Improving an antibody Fv against a clostridial DUF4911 protein

The target is a small DUF4911 domain-containing protein from Clostridia, and the sequence used may be one domain of it.

Target sequence: MSYIINLRVNPKDISFINKIFEAYNGLALVTTIDSKLGLIKVNATPQTVYDVKEILQNLPKQIEFL

The binder is an antibody Fv, numbered sequentially along each chain rather than by an antibody scheme.

Starting design: VH: QVQLVESGGGVVQPGRSLRLSCAASGFTFMIYEMHWVRQAPGKGLEWVALISLDGSEKYYADSVKGRFTISRDNSKNTVYLQVNTLRAEDTALYYCARGLRFSLDPSKTTLGYWGQGTLVTVSS VL: QSVLTQPPSVSAAPGQMVTISCSGSSSNIGSYGVSWYQHLPGTAPKLLIYDNSNRPSGIPDRFSGSKSGTSVTLGITGLQTGDEADYYCGTWDKSLNAFVFGGGTKLTVL

Co-folded model of the target and the binder:
């Protein structure tokens, strides 16, 4: 099972997603793959992946899981 | 497994104070909003208060505003309800509840998980 | 007196169907998703329905929910004696800036 979650989002929402995971210290590392295309990678751990997915599925933003 | 265990209830005189506690386990406490709900003898459920996941926002029923304070300690996986200036009508079974899912919006409140309650009796 | 109005009681025989109504306003049911709760005597309340019509895991499909305008309805089919309980609707109210429950409906299975 991969703990890397690949997303496409509106480029304007990348900073919001970064701030969310900064607020929940240590749940995941967010890496921007392509800022113009809105491609980001969310690296969870085996211990956090359920919580990370729960958060992503319930944010008030359009998020495409790739 | 989600587990919520309330404590701190008891028999107290009107005008006194009490602190209720709710110990949480089986889930990542810091990402869920927490609630208190009460039921007076022979009455229906009454929602009392909610606290956001980081404690920055708190909402109260009008019946308890100014007298009750909800708080949480995420390092101890515990939510509290400080109940001050107790009145006879505050006699109730007090439930702790967790939101069904992660949410940043209190208007999407859905009380997914409940404890068994702690009884507060206000008696002169 | 709650801003959400439920009948105080309903009854039906085992195997039959019953509905429980909950009427509100544009400040609550008309604006926000509604949840339904079952409260069996001596137990904690249990979530039956969320977002008007969704069942959480473990709730059988004989429980259903619907919304029309500022009213919602809980439907229970195939009634069992174990369904005898109090049932509450609940939702956010923007005027009160708070969550509210309806007054509750006692279901008797005769």

The target's site combines helical residues (Phe16, Ile20, Asp51, Glu54, Ile55, Asn58) with loop residues (Tyr24 to Leu27, Leu59, Pro60), setting a largely hydrophobic patch beside two acidic side chains. All structures and binding effects here are computed, so however plausible, they remain unmeasured predictions. Each trial is compared with the reference, the best design so far.

1. Heavy-chain Tyr32 to Gln, with Leu104 to Phe, is predicted to diminish binding greatly. In the reference, Tyr32 in CDR-H1 grazes the target's Glu54, while Leu104 in CDR-H3 lightly touches its Ile20, Tyr24 and Leu59. The variant cannot be placed on the target with confidence, so its contacts are unknown. A rigid phenyl ring may fit poorly where leucine sat, but either substitution could be responsible.

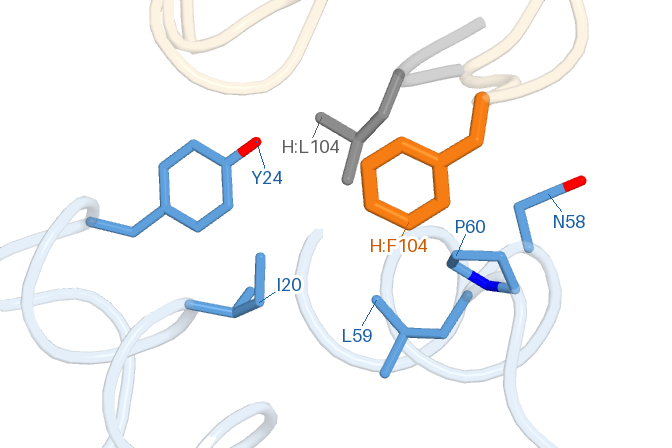
Heavy-chain Leu104 to Phe near target Ile20, Tyr24 and Leu59, with the old side chain gray, the new one orange and target residues blue. Only one of the repeated predictions is pictured each time, with dashes for its possible hydrogen bonds; the text counts only contacts that most of the models share.

2. With heavy-chain Met30 to Gly, Leu53 to Tyr, Phe102 to Tyr and Leu104 to Lys, the design is far less likely to bind, by the model. Met30 normally rests against the target's Tyr24 and Leu27, and Leu53 in CDR-H2 also meets Tyr24. Phe102 in CDR-H3 lies against the target's Glu54, Ile55, Asn58 and Leu59, and its backbone hydrogen-bonds to Glu54. No reliable pose emerges, perhaps because one hydrophobic side chain is removed and three others gain polar groups.

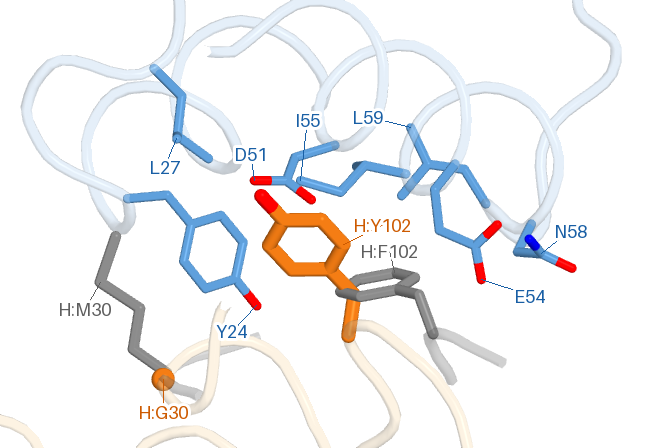
Heavy-chain Phe102 to Tyr and Met30 to Gly, laid onto the reference pose, with target Tyr24, Leu27, Glu54 and Ile55.

3. The calculation strongly disfavors heavy-chain Thr28 to Glu combined with Ile31 to Met. In the reference's CDR-H1, Thr28 hydrogen-bonds to the target's Asp51, and Ile31 nestles against its Tyr24, Asp51 and Ile55. The variant's placement is uncertain. Glutamate would plausibly repel Asp51, and flexible methionine may fill the space less well than branched isoleucine.

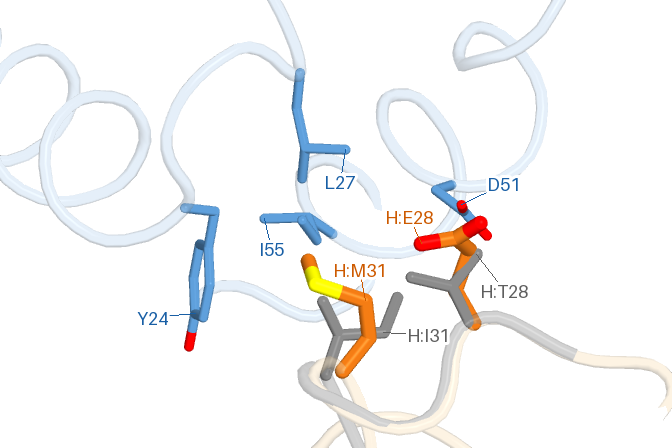
Heavy-chain Ile31 to Met and Thr28 to Glu, laid onto the reference pose, with target Tyr24, Asp51 and Ile55.

4. Heavy-chain Thr28 to Ile, Tyr32 to Asp, Leu53 to Ala and Phe102 to Glu give a design predicted to bind much more weakly. Isoleucine cannot hydrogen-bond to the target's Asp51, alanine offers its Tyr24 less surface, and both new carboxylates would lie near its Glu54. Any of these could explain why the model finds no convincing complex.

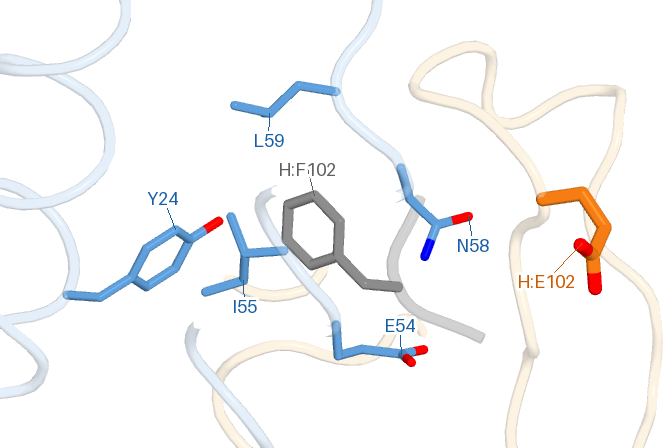
Heavy-chain Phe102 to Glu, laid onto the reference pose, with target Glu54, Ile55, Asn58 and Leu59.

5. Heavy-chain Tyr32 to Arg, together with Glu33 to Ile, is predicted to boost binding. Where tyrosine only brushed the target's Glu54, arginine forms a salt bridge with it. Position 33 makes no lasting target contact before or after, though losing a negative charge near an acidic site may help. The salt bridge is the likelier explanation, but neither substitution is tested alone. Both enter the reference.

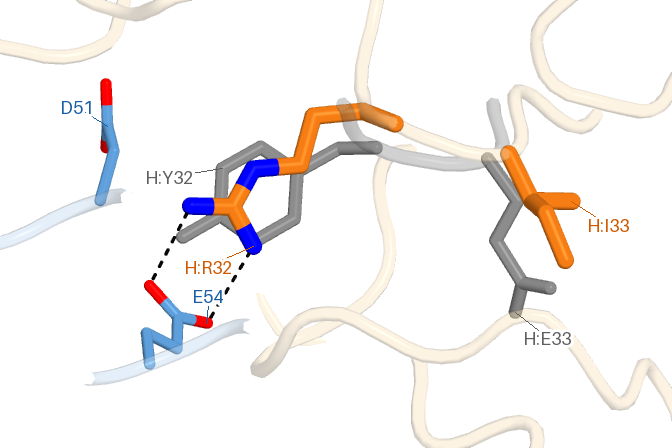
Heavy-chain Tyr32 to Arg and Glu33 to Ile, with target Asp51 and Glu54.

6. Heavy-chain Thr28 to Ala alone makes the design much less likely to bind, by the model. Alanine lacks the hydroxyl that bonds to the target's Asp51, and no trustworthy pose remains. This single substitution shows that the prediction depends on the threonine, probably through that hydrogen bond.

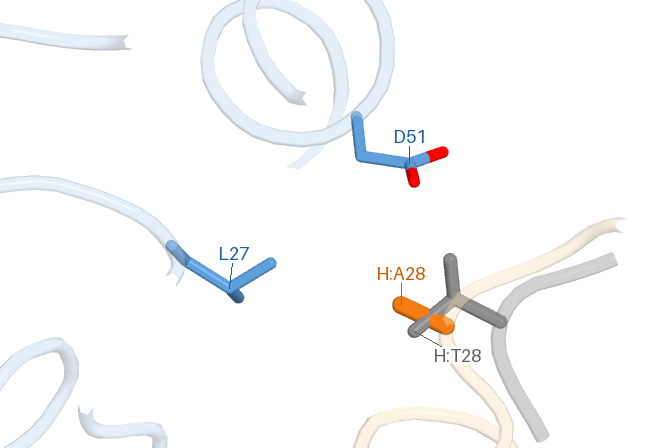
Heavy-chain Thr28 to Ala, with target Leu27 and Asp51.

7. Changing heavy-chain Met30 to Arg is heavily disfavored by the calculation. Methionine provides a flexible, nonpolar contact with the target's Tyr24 and Leu27, whereas arginine ends in a charged group that needs polar partners. The model cannot settle on a pose, which suggests that arginine is not accommodated among this reference's surrounding residues.

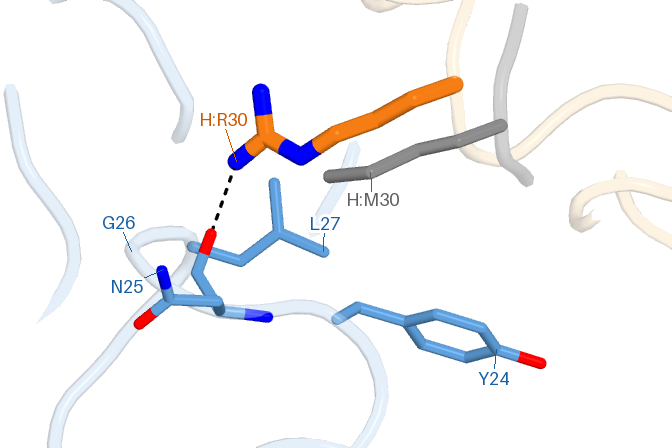
Heavy-chain Met30 to Arg, with target Tyr24, Asn25, Gly26 and Leu27.

8. A design carrying heavy-chain Met30 to Tyr is predicted to bind far more weakly. An aromatic ring might seem a good partner for the target's Tyr24 and Leu27, yet no dependable complex results. Tyrosine may be too broad and rigid to follow methionine's path along this loop.

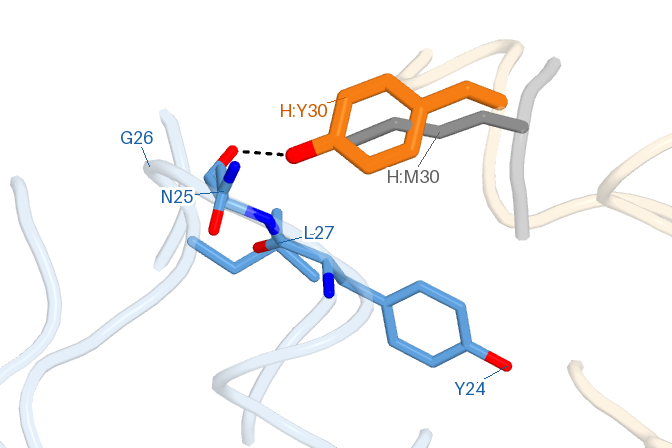
Heavy-chain Met30 to Tyr, beside the target loop from Tyr24 to Leu27.

9. Heavy-chain Met30 to Arg, Arg32 to Lys and Leu53 to Pro, plus light-chain Gly33 to Ser, yield a design predicted to bind more tightly. Arg30 gives up methionine's contact with the target's Tyr24, keeps the one with Leu27, and hydrogen-bonds to the backbone of Asn25. Lys32 preserves the salt bridge to the target's Glu54. Pro53 touches the target's Tyr24 as leucine did, and heavy-chain Phe102 now reaches that ring too. Light-chain position 33 has no steady target contact either way. Since Arg30 alone fares badly in trial 7, its effect evidently depends on its companions. Compact proline might make room for it, but no variant isolates that idea. All four substitutions are carried forward.

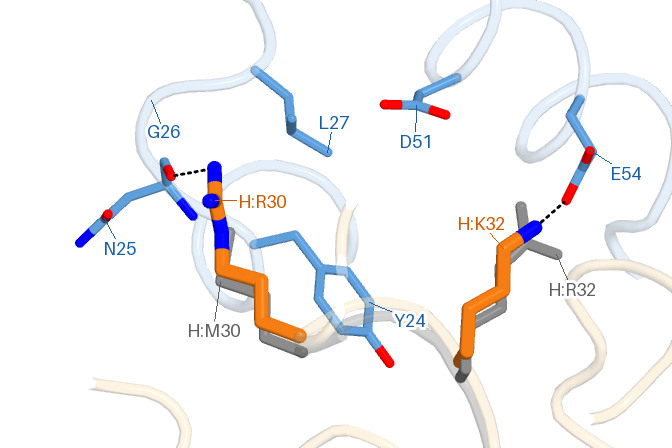
Heavy-chain Met30 to Arg and Arg32 to Lys, with target Tyr24, Asn25, Leu27 and Glu54.

10. Pairing heavy-chain Ile31 to Tyr with Arg101 to His is predicted to diminish binding sharply. Ile31 sits among the target's Tyr24, Asp51 and Ile55, where tyrosine may be too large. Arg101 in CDR-H3 leans on the target's Glu54, and histidine is shorter and usually uncharged. With the pose unresolved, crowding and lost charge are both possible causes.

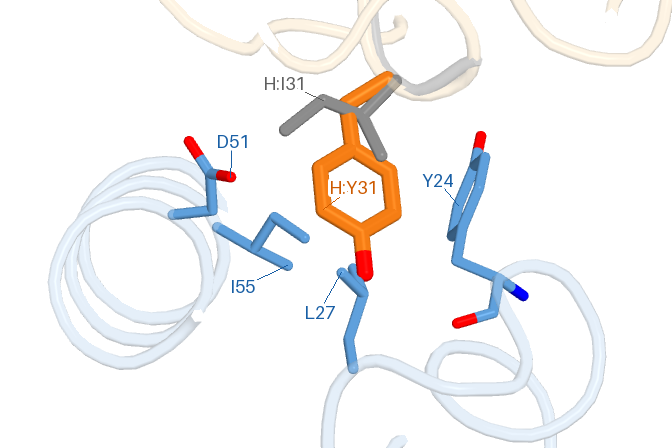
Heavy-chain Ile31 to Tyr, laid onto the reference pose, with target Tyr24, Asp51 and Ile55.

11. The calculation strongly disfavors the set of heavy-chain Thr28 to Asp, Arg30 to Ser, Ile31 to Gln and Pro53 to Gly, and offers no credible pose. Aspartate would face the target's like-charged Asp51, and serine is probably too short to reach its Asn25 backbone. Glutamine and glycine would both reduce the nonpolar surface around the target's Tyr24.

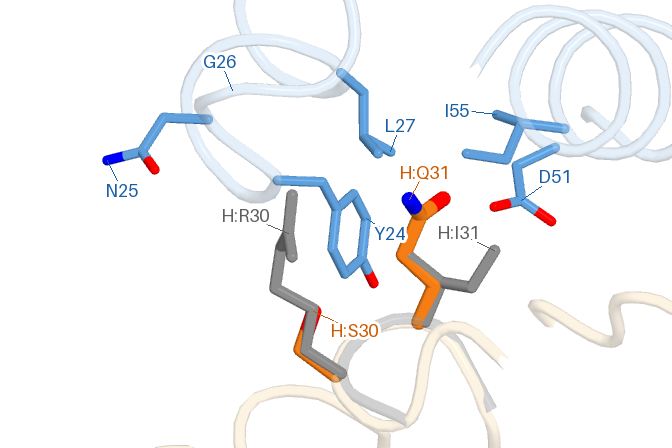
Heavy-chain Ile31 to Gln and Arg30 to Ser, laid onto the reference pose, with target Tyr24, Asn25, Asp51 and Ile55.

12. After heavy-chain Thr28 to Ser, Lys32 to Arg and Pro53 to Ile, with light-chain Tyr32 to Gly, the design is far less likely to bind, by the model. The old contacts do not readily explain the loss of a well-defined pose. Serine keeps a hydroxyl for the target's Asp51, arginine has already paired with its Glu54, and light-chain Tyr32 has no steady target contact. One possibility is that heavy-chain Arg30 needs Pro53 nearby; another is that threonine's methyl group matters.

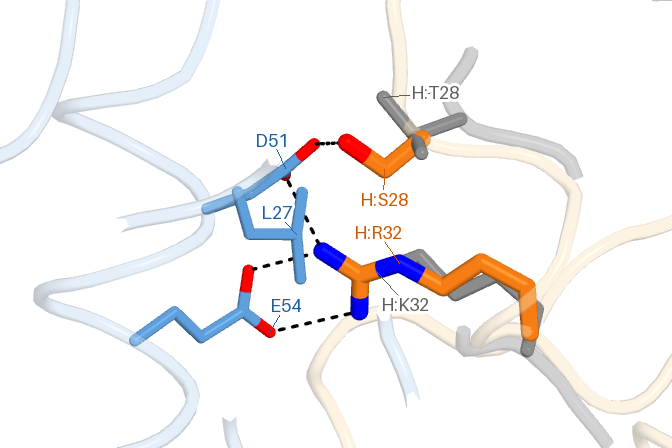
Heavy-chain Thr28 to Ser and Lys32 to Arg, with target Leu27, Asp51 and Glu54.

13. Heavy-chain Ile31 to Thr and Leu104 to Thr together are predicted to weaken binding greatly. Ile31 covers the target's Tyr24 and Ile55, while Leu104 now skims its Phe16, Ile20, Tyr24, Leu59 and Pro60. Smaller, more polar threonines would probably shield these surfaces less well, though the variant's placement is too uncertain to confirm this.

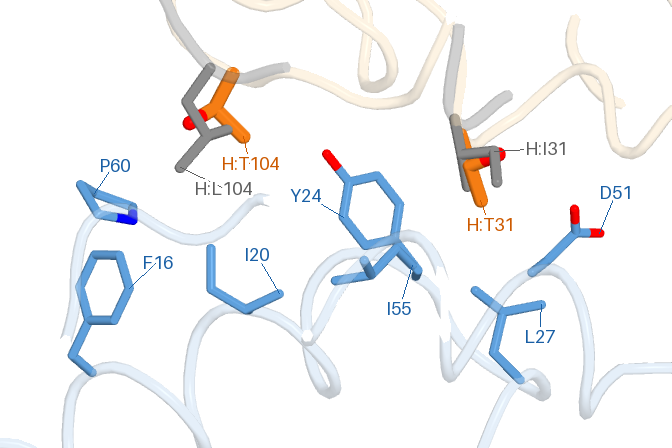
Heavy-chain Ile31 to Thr and Leu104 to Thr, with target Phe16, Ile20, Tyr24 and Ile55.

14. Much weaker binding is predicted for heavy-chain Pro53 to Tyr with Leu104 to Lys, and the model fails to dock the variant convincingly. Tyrosine adds bulk where proline meets the target's Tyr24, and lysine brings a charge to the hydrophobic patch that leucine skims. Both also appear in trial 2, so their effects remain entangled.

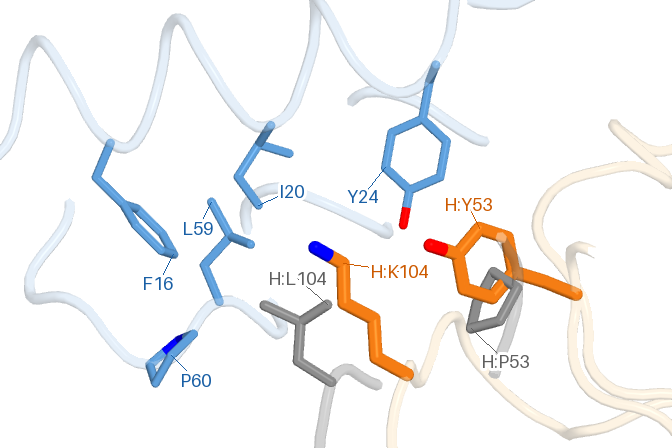
Heavy-chain Leu104 to Lys and Pro53 to Tyr, with target Phe16, Ile20, Tyr24 and Leu59.

15. Heavy-chain Gly99 to Ala is favored by the calculation. Neither residue makes a steady target contact, so the interface offers no direct explanation. Alanine restricts the backbone more than glycine and may steady CDR-H3, which carries Phe102. The substitution is kept.

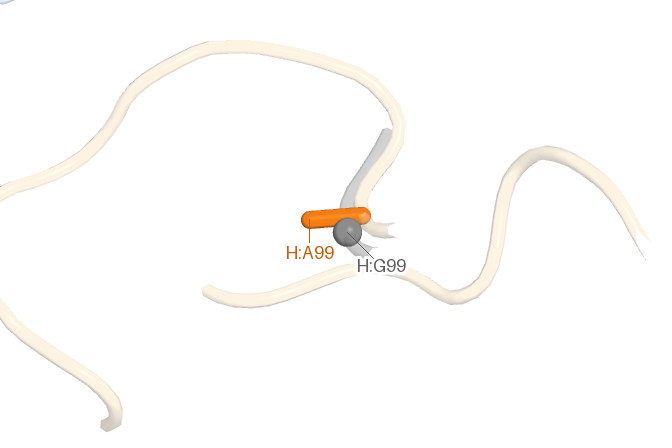
Heavy-chain Gly99 to Ala, with no target residue close enough to be drawn.

The design from trial 15 is the best overall. It is predicted to bind far more tightly than the start, and its modelled interface is moderately confident. It carries heavy-chain Arg30, Lys32, Ile33, Pro53 and Ala99, and light-chain Ser33.

Final design: VH: QVQLVESGGGVVQPGRSLRLSCAASGFTFRIKIMHWVRQAPGKGLEWVALISPDGSEKYYADSVKGRFTISRDNSKNTVYLQVNTLRAEDTALYYCARALRFSLDPSKTTLGYWGQGTLVTVSS VL: QSVLTQPPSVSAAPGQMVTISCSGSSSNIGSYSVSWYQHLPGTAPKLLIYDNSNRPSGIPDRFSGSKSGTSVTLGITGLQTGDEADYYCGTWDKSLNAFVFGGGTKLTVL

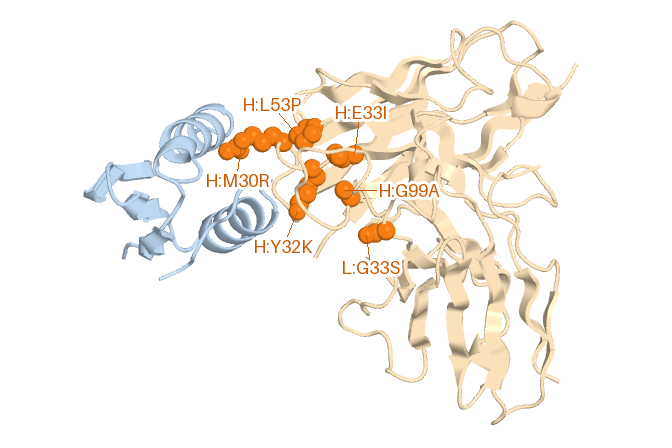
The final complex, with the target pale blue, the binder pale orange and side chains that differ from the start as orange spheres.

The predictions favor a heavy-chain interface that covers the target's hydrophobic patch and complements the acids beside it. Heavy-chain Ile31, Pro53 and Phe102 supply nonpolar surface around the target's Tyr24, with Ile31 and Phe102 also meeting Ile55. Phe102 additionally reaches the target's Leu59 and bonds to Glu54 through its own backbone. Heavy-chain position 28 favors threonine for the target's Asp51, and position 32 a positive side chain for Glu54. Heavy-chain Arg30 bonds to the target's Asn25 backbone, but is favored only alongside its companion substitutions. Away from the contacts, heavy-chain position 99 prefers alanine to glycine.

In the heavy chain, the calculations argue against alanine at 28, and against tyrosine or an unaccompanied arginine at 30. They also discourage acidic residues facing the target's Asp51 or Glu54, and replacing heavy-chain Ile31, Phe102 or Leu104, though that evidence comes only from combined substitutions.